# An antibody Fv against a DUF433 domain-containing protein

The Fv covered a surface made of short strands, the loop joining them and a neighbouring helical face, where charged side chains lay among aromatic ones. The target was a DUF433 domain-containing protein from the Terrabacteria group. All structures and binding effects described here were predicted by computer, and none was measured experimentally.

Target sequence: MQVEDHFNFLRPDDIRLQGSRIGIETILYEYLFRARTPEEIANYTSLTLEQVYATILYYLHNKEAVGQYITEGLEWGEKMREEQRRNPSTVHKKIRKLRAERDARRKADANPVSL

Starting design: VH: QVQLVQSGAEVKKPGASVKVSCKASGYTLKYYAVHWVRQAPGQGLEWMGWIIPLLGRTNYAQKVQGRVTMTADTSTSTAYMDLRSLRSDDTAVYYCARHVYGGGIDVWGQGTTVTVSS VL: DIVMTQTPLSLSVTPGQPASISCKSSQSLPDDGEHTNLYWYLQKPGQPPQLLIYEVSNRGSGVPDRFSGSGSGTDFTLKISRVEAEDVGIYYCMQGHEAYETFGQGTKVEIK

Folding the sequences together gives this model.
Amino acid sequence: MQVEDHFNFLRPDDIRLQGSRIGIETILYEYLFRARTPEEIANYTSLTLEQVYATILYYLHNKEAVGQYITEGLEWGEKMREEQRRNPSTVHKKIRKLRAERDARRKADANPVSL
Amino acid sequence: QVQLVQSGAEVKKPGASVKVSCKASGYTLKYYAVHWVRQAPGQGLEWMGWIIPLLGRTNYAQKVQGRVTMTADTSTSTAYMDLRSLRSDDTAVYYCARHVYGGGIDVWGQGTTVTVSS
Amino acid sequence: DIVMTQTPLSLSVTPGQPASISCKSSQSLPDDGEHTNLYWYLQKPGQPPQLLIYEVSNRGSGVPDRFSGSGSGTDFTLKISRVEAEDVGIYYCMQGHEAYETFGQGTKVEIK
Repeated sequence: MQVEDHFNFLRPDDIRLQGSRIGIETILYEYLFRARTPEEIANYTSLTLEQVYATILYYLHNKEAVGQYITEGLEWGEKMREEQRRNPSTVHKKIRKLRAERDARRKADANPVSL
Repeated sequence: QVQLVQSGAEVKKPGASVKVSCKASGYTLKYYAVHWVRQAPGQGLEWMGWIIPLLGRTNYAQKVQGRVTMTADTSTSTAYMDLRSLRSDDTAVYYCARHVYGGGIDVWGQGTTVTVSS
Repeated sequence: DIVMTQTPLSLSVTPGQPASISCKSSQSLPDDGEHTNLYWYLQKPGQPPQLLIYEVSNRGSGVPDRFSGSGSGTDFTLKISRVEAEDVGIYYCMQGHEAYETFGQGTKVEIK
């Protein structure tokens, strides 16, 4: 029994809870950017608390991969709604910060003295 | 310039295995999933599966499930497809291709011809 | 499995004239948050496939505006407003909804 058994990997850019249409990014958006408790998230999504904690644990164990997944998903959603945007939102500001952290990690990974 | 460069042509006998490599340049392999797609002579495209390098997560087409292993070495920016128990109907050009979020498969390798004959 | 059926399988076009290719899916493709994972690819002679259209109607990078995609549900169409010599090749639709990507059988486009 592994944490990944909680998920359905439909596509590289579409990872959902097993038996649900809810994507891991929905849970992680609420947890990381809206500071919601796992209990609040379970209530809002009608998922079990086990499903919510499994998603958070999966993120914590795979921060680079899942962080990239969330970033790309938020950037893509923002791109698709770009023609309607007038003002930066609080979410937009957080995306810029997360993007900067991602870019800093990529820069560090390209450091000539690293393995 | 985003590019995928594959290993050279292979000639194999039935029952053997083949391992095709796919080296990424101009982008960071580990951040993008890689698809494998094949094309038998005179036939259409057939999807074989994908790998998410950072997760090591794979998904294989039913027809090749049990005979294929897809891997990625992020330190060398190279993806691999290993197809075992080869049959004559595995004769095809094998492509690797990059997955971009929301855009699907956007960049393809040049193809690797695998010929399986007695 | 979602089966993708293309028509016609072969198309001979006078240069400068329009062309239209149909792709029908065996099941209605979901509008998953306003996104339908339906793509079009062109494979020119002797080359790997290249992306033309992603998510039904969006042109890929560098794709001329004479290419357009449309459709919903089970019926999808690729149109070329004015066929040029460089458009010769085999066109494939592809869906990515049911955990498995599936391609249509291809439409060969030739110049008369």

Binder residues carry H: for the heavy chain or L: for the light chain, and target residues have no prefix. Numbering runs sequentially along each chain and follows no antibody scheme. Each variant was made from, and compared with, the best design so far, called the template.

## The helical face and the strand beside it

The first variant combined H:Y31Q, H:L54R, H:Y101W and L:H35V. H:Y31 had hydrogen-bonded to E64 and touched Q68 and R106, while H:L54 lay against E64 and A65. H:Y101 had contacted D13, Y69, E72, G73 and W76, and L:H35 also met W76. The variant ranked far below the template.

The pose shifted. H:W101 kept the tyrosine's partners, but H:Q31 retained only Q68, H:R54 met A65 and Q68, and L:V35 had no stable contact. Elsewhere, H:L55 left Y58 and N62, and L:E34 gained salt bridges to R16 and R21. Losing the E64 hydrogen bond may have mattered, although no single edit could be blamed.

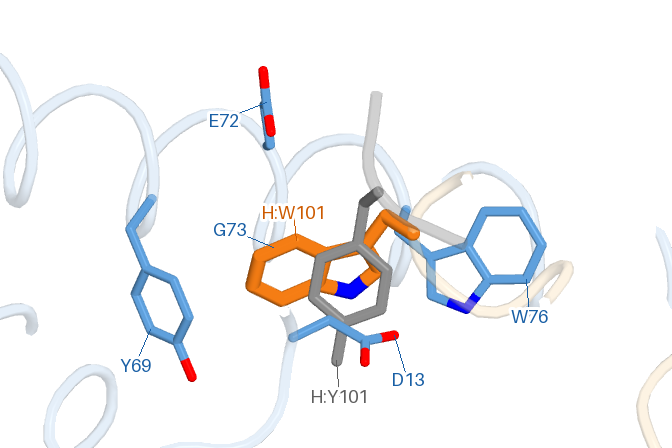
H:Y101W is shown with the old side chain in gray, the new one in orange, and target residues D13, Y69, E72, G73 and W76 in blue. In every panel, a dashed line is a polar contact in that particular model; the text counts only contacts that most of the models share.

H:W50I replaced a CDR-H2 tryptophan that rested on F9, R11 and P12. This was a much poorer predicted binder, and it could not be placed reliably on the target. The broad indole probably covered this strand and loop in a way that a small, branched side chain could not.

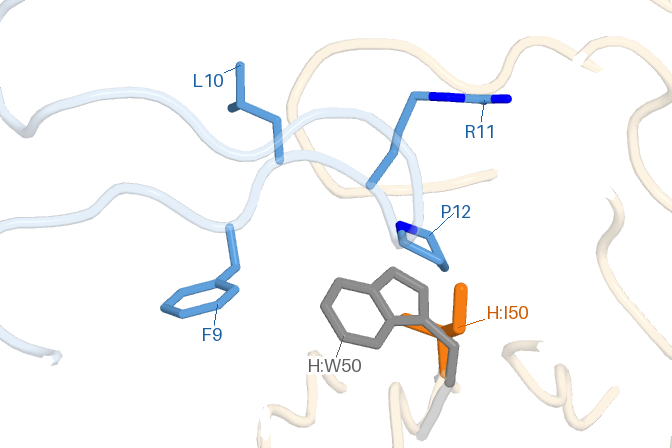
H:W50I is overlaid on the template's pose beside F9, L10, R11 and P12.

The next variant carried H:Y31D, H:R57Y, L:D32S and L:H35F. In the template, H:Y31 contacted E64, Q68 and R106, H:R57 lay on F9, and L:H35 touched W76. L:D32 formed a salt bridge with R16 but sat near the similarly charged D14. The combination scored far below the template.

No dependable pose emerged. An aspartate near E64 may have been repelled, and serine could not replace the salt bridge, but these effects were not tested separately.

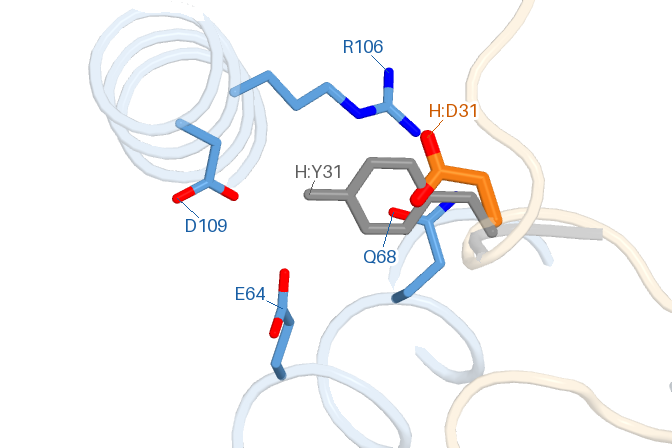
H:Y31D is overlaid on the template's pose near E64, Q68, R106 and D109.

## The surfaces around D13 and F9

H:Y101F removed the hydroxyl from the CDR-H3 ring lying against D13, Y69, E72, G73 and W76. The variant ranked about level with the template and was not adopted. Phenylalanine kept the same partners, although L:E55 lost its contact with W76. The ring therefore seemed to matter more than its hydroxyl.

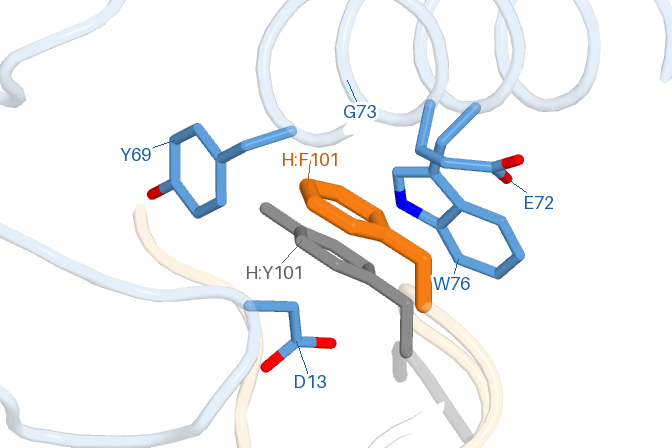
H:Y101F is shown among D13, Y69, E72, G73 and W76.

H:L54N, H:G102F, L:N58F and L:E101D were tried together. H:L54 had touched E64 and A65, the backbone of H:G102 had hydrogen-bonded to D13, and L:E101 had formed a salt bridge with R11. L:N58 had no consistent partner. The set was predicted to destabilize the complex greatly.

The binding geometry was too uncertain to assign new contacts. A bulky ring in place of glycine might have disturbed the backbone's approach to D13, though the other edits could also have been responsible.

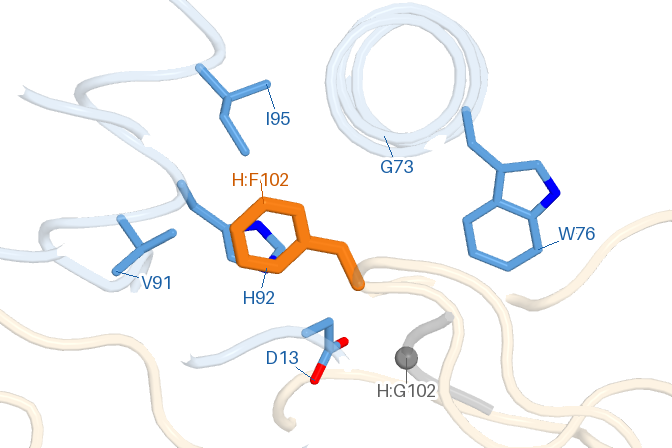
H:G102F is shown with D13, G73, W76, V91, H92 and I95 of the target.

H:R57F changed only the CDR-H2 arginine that lay against F9. The variant ranked much lower and had no trustworthy pose. Pairing two aromatic rings can look attractive, but this position may have needed arginine's charge or flexibility. The F9 contact alone did not explain the result.

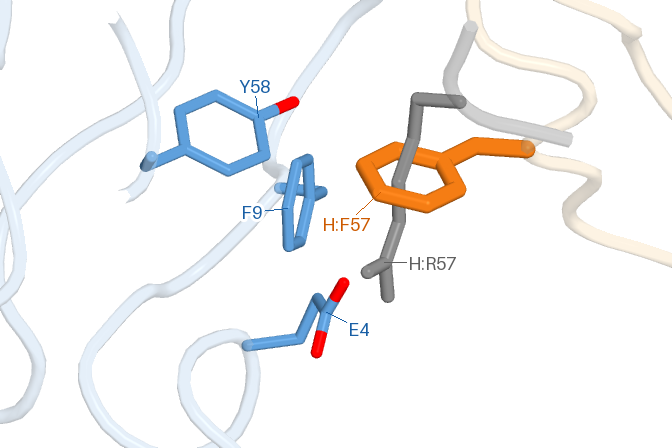
H:R57F is shown near E4, F9 and Y58.

## The light chain at R11

L:N37Y put a larger, aromatic side chain in place of a CDR-L1 asparagine that touched R11. The variant was a better predicted binder and became the template.

Tyrosine kept the R11 contact and also reached D14, packing against it and forming a hydrogen bond. L:E55 no longer touched W76. The gain probably came from the extra reach of a side chain offering both a flat surface and a hydrogen-bond donor to this charged patch.

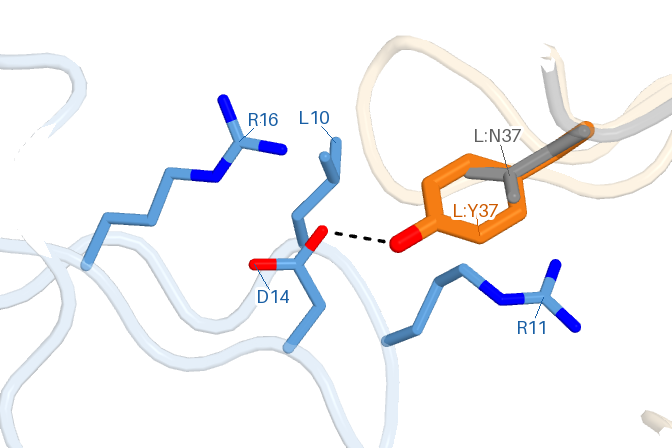
L:N37Y is shown with L10, R11, D14 and R16, with the earlier binder overlaid on the variant's pose.

## The heavy-chain loops along the helical face

H:Y101S removed the ring that, in this template, contacted D13, E72, G73 and W76. The variant scored below the template. Serine reached only E72. Together with the neutral phenylalanine edit, this suggested that the position needed a ring's breadth to span the loop and helix, and that a hydroxyl was no substitute.

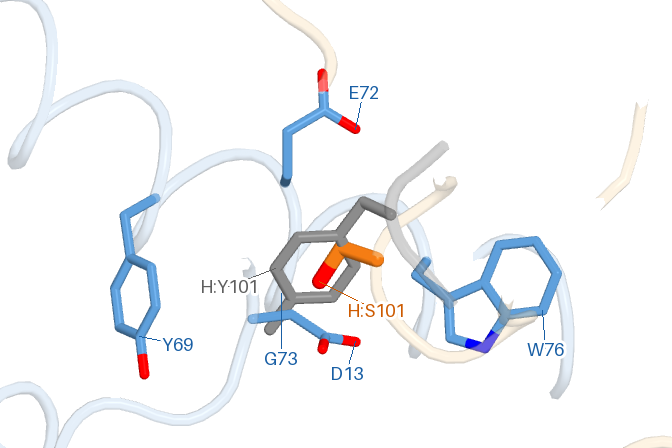
H:Y101S is shown facing D13, Y69, E72, G73 and W76.

Another variant joined H:L55F, H:Y101F, H:G103Q and L:G96S. H:L55 had touched N62 and A65, and H:Y101 had lain against D13, E72, G73 and W76. The glycines made only glancing contact, H:G103 with W76 and L:G96 with L10 and R11. The variant ranked higher, and all four edits joined L:N37Y in the template.

H:F55 settled among F9, I15, Y58, A65, V66 and Y69, a largely hydrophobic pocket between the strands and helices. H:F101 added Y69 to the tyrosine's partners, H:Q103 lay on W76, and L:S96 hydrogen-bonded to R11. Nearby, H:I52 gained F9 and H:L54 gained Q68, while R11 lost its salt bridge to L:E101 and its packing against L:Y39.

Filling the pocket was a plausible source of the gain, as were the side chains added at the glycines. H:Y101F had been neutral alone on the earlier template, but the other contributions could not be separated.

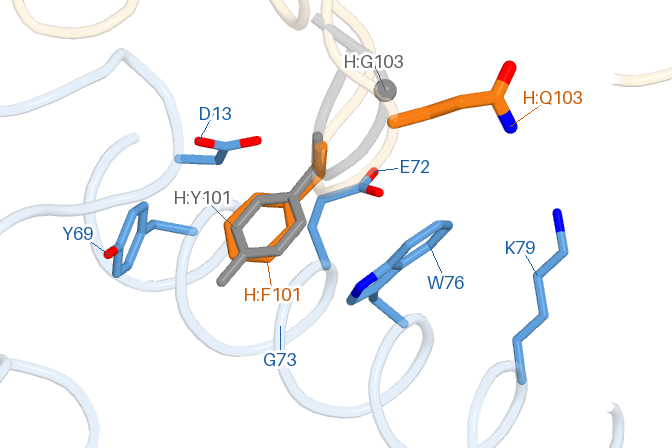
H:Y101F and H:G103Q are shown with D13, Y69, E72, G73, W76 and K79.

## The strand and loop from F9 to D13

H:R57K exchanged the arginine on F9 for another basic residue. The score was essentially unchanged, and the template kept arginine. Lysine made the same contact with F9. Given the result with phenylalanine, the position appeared to prefer a long, flexible, positive side chain without requiring the guanidinium group.

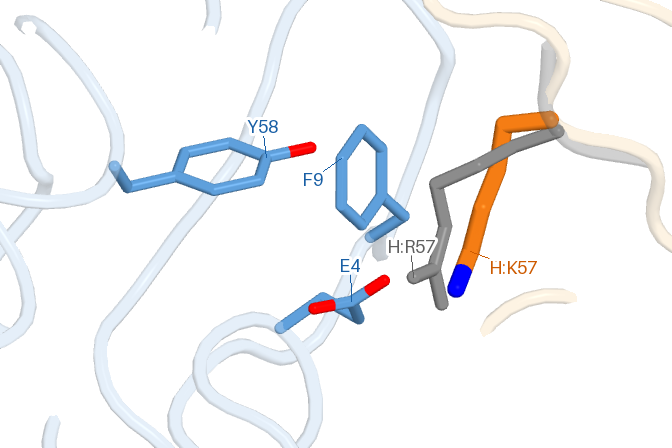
H:R57K is shown near E4, F9 and Y58.

H:H99I replaced a CDR-H3 histidine that sat against P12 and D13 and hydrogen-bonded to the latter. The edit was predicted to destabilize the complex severely, and no reliable pose was found. Isoleucine's side chain could not supply that hydrogen bond, and it probably presented a nonpolar surface to the D13 carboxylate.

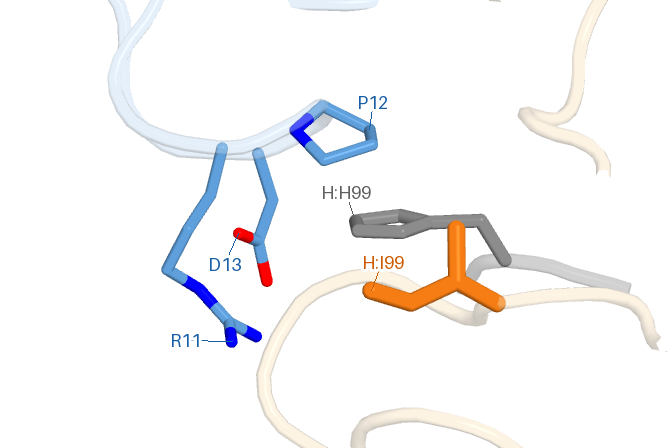
H:H99I is shown beside R11, P12 and D13.

H:Y31T, H:W50Y, L:Y39W and L:Y54I altered four aromatic residues at once. H:Y31 had hydrogen-bonded to E64 and touched Q68, and H:W50 had covered F9, R11 and P12. L:Y39 had hydrogen-bonded to R11, and the framework residue L:Y54 had rested on W76. The result was a poorer predicted binder.

H:T31 only grazed Q68 and E72, H:Y50 kept just P12, L:W39 touched R11 without the hydrogen bond, and L:I54 made no lasting contact. H:I52 and H:F55 both lost F9, although H:H99 gained a hydrogen bond to R11. The decline may have reflected several of these losses added together.

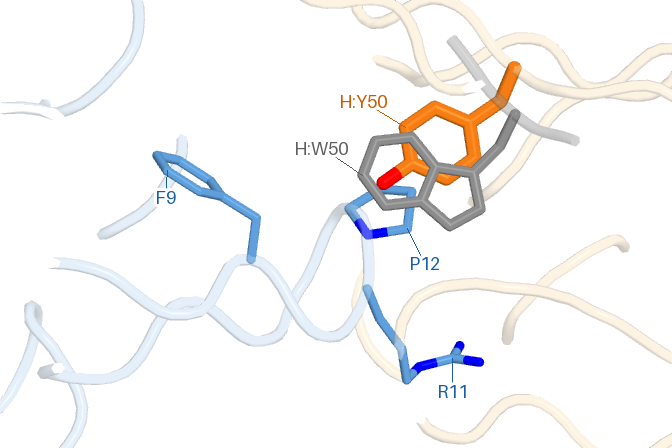
H:W50Y is shown against F9, R11 and P12.

## The W76 patch and the edges of the site

H:L54N, H:F101R, H:Q103I and L:A99S came next. H:L54 had contacted E64, A65 and Q68, and H:F101 had spanned D13, Y69, E72, G73 and W76. H:Q103 had lain on W76, and L:A99 on L10. This variant scored far below the template.

H:R101 hydrogen-bonded to the Y69 backbone and kept D13 and E72, but lost G73 and W76. H:N54 retained only A65, H:I103 still met W76, and L:S99 merely brushed N8, F9 and L10. L:D32 gained a backbone hydrogen bond with R21. The new polar contacts apparently did not make up for the lost packing, though the cause could not be traced to one edit.

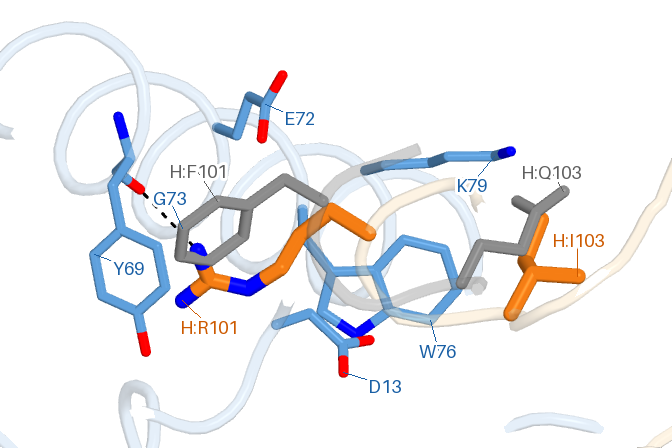
H:F101R and H:Q103I are shown with D13, Y69, E72, G73, W76 and K79.

L:G33N added a side chain at a CDR-L1 position that had no regular contact with the target. The variant ranked about the same, so the template was retained. The asparagine only skimmed R16 and R21, probably too lightly to matter.

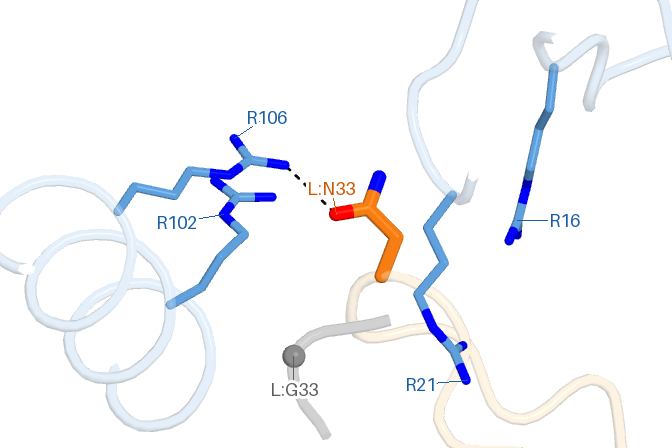
L:G33N is shown near R16, R21, R102 and R106, with the earlier binder overlaid on the variant's pose.

## The whole interface

The best design overall carried H:L55F, H:Y101F, H:G103Q, L:N37Y and L:G96S. It ranked far above the starting design, and its interface was modelled with confidence.

Final design: VH: QVQLVQSGAEVKKPGASVKVSCKASGYTLKYYAVHWVRQAPGQGLEWMGWIIPLFGRTNYAQKVQGRVTMTADTSTSTAYMDLRSLRSDDTAVYYCARHVFGQGIDVWGQGTTVTVSS VL: DIVMTQTPLSLSVTPGQPASISCKSSQSLPDDGEHTYLYWYLQKPGQPPQLLIYEVSNRGSGVPDRFSGSGSGTDFTLKISRVEAEDVGIYYCMQSHEAYETFGQGTKVEIK

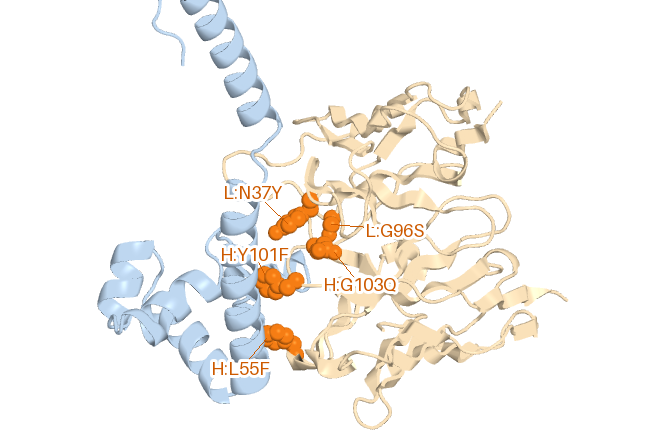
The final complex is shown with the target in pale blue, the binder in pale orange, and side chains that differ from the start as orange spheres.

At the target's strands and loop, the predictions favored a broad tryptophan at H:50 over F9, R11 and P12, a hydrogen-bonding histidine at H:99 beside D13, and arginine or lysine at H:57. Tyrosine at L:37, reaching both R11 and D14, was the only edit that improved the ranking alone. L:Y39 and L:S96 supplied hydrogen bonds to R11, and the backbone of H:G102 supplied one to D13.

On the helical face, they favored phenylalanine or tyrosine at H:101. Phenylalanine at H:55 in the hydrophobic pocket, glutamine at H:103 on W76 and serine at L:96 were supported only as part of a combination.

The clearest changes to avoid were isoleucine at H:50 or H:99, phenylalanine at H:57 and serine at H:101. Every variant that replaced H:Y31, H:L54 or H:G102 also ranked lower, but always alongside other edits, so the predictions gave more tentative support for keeping those residues.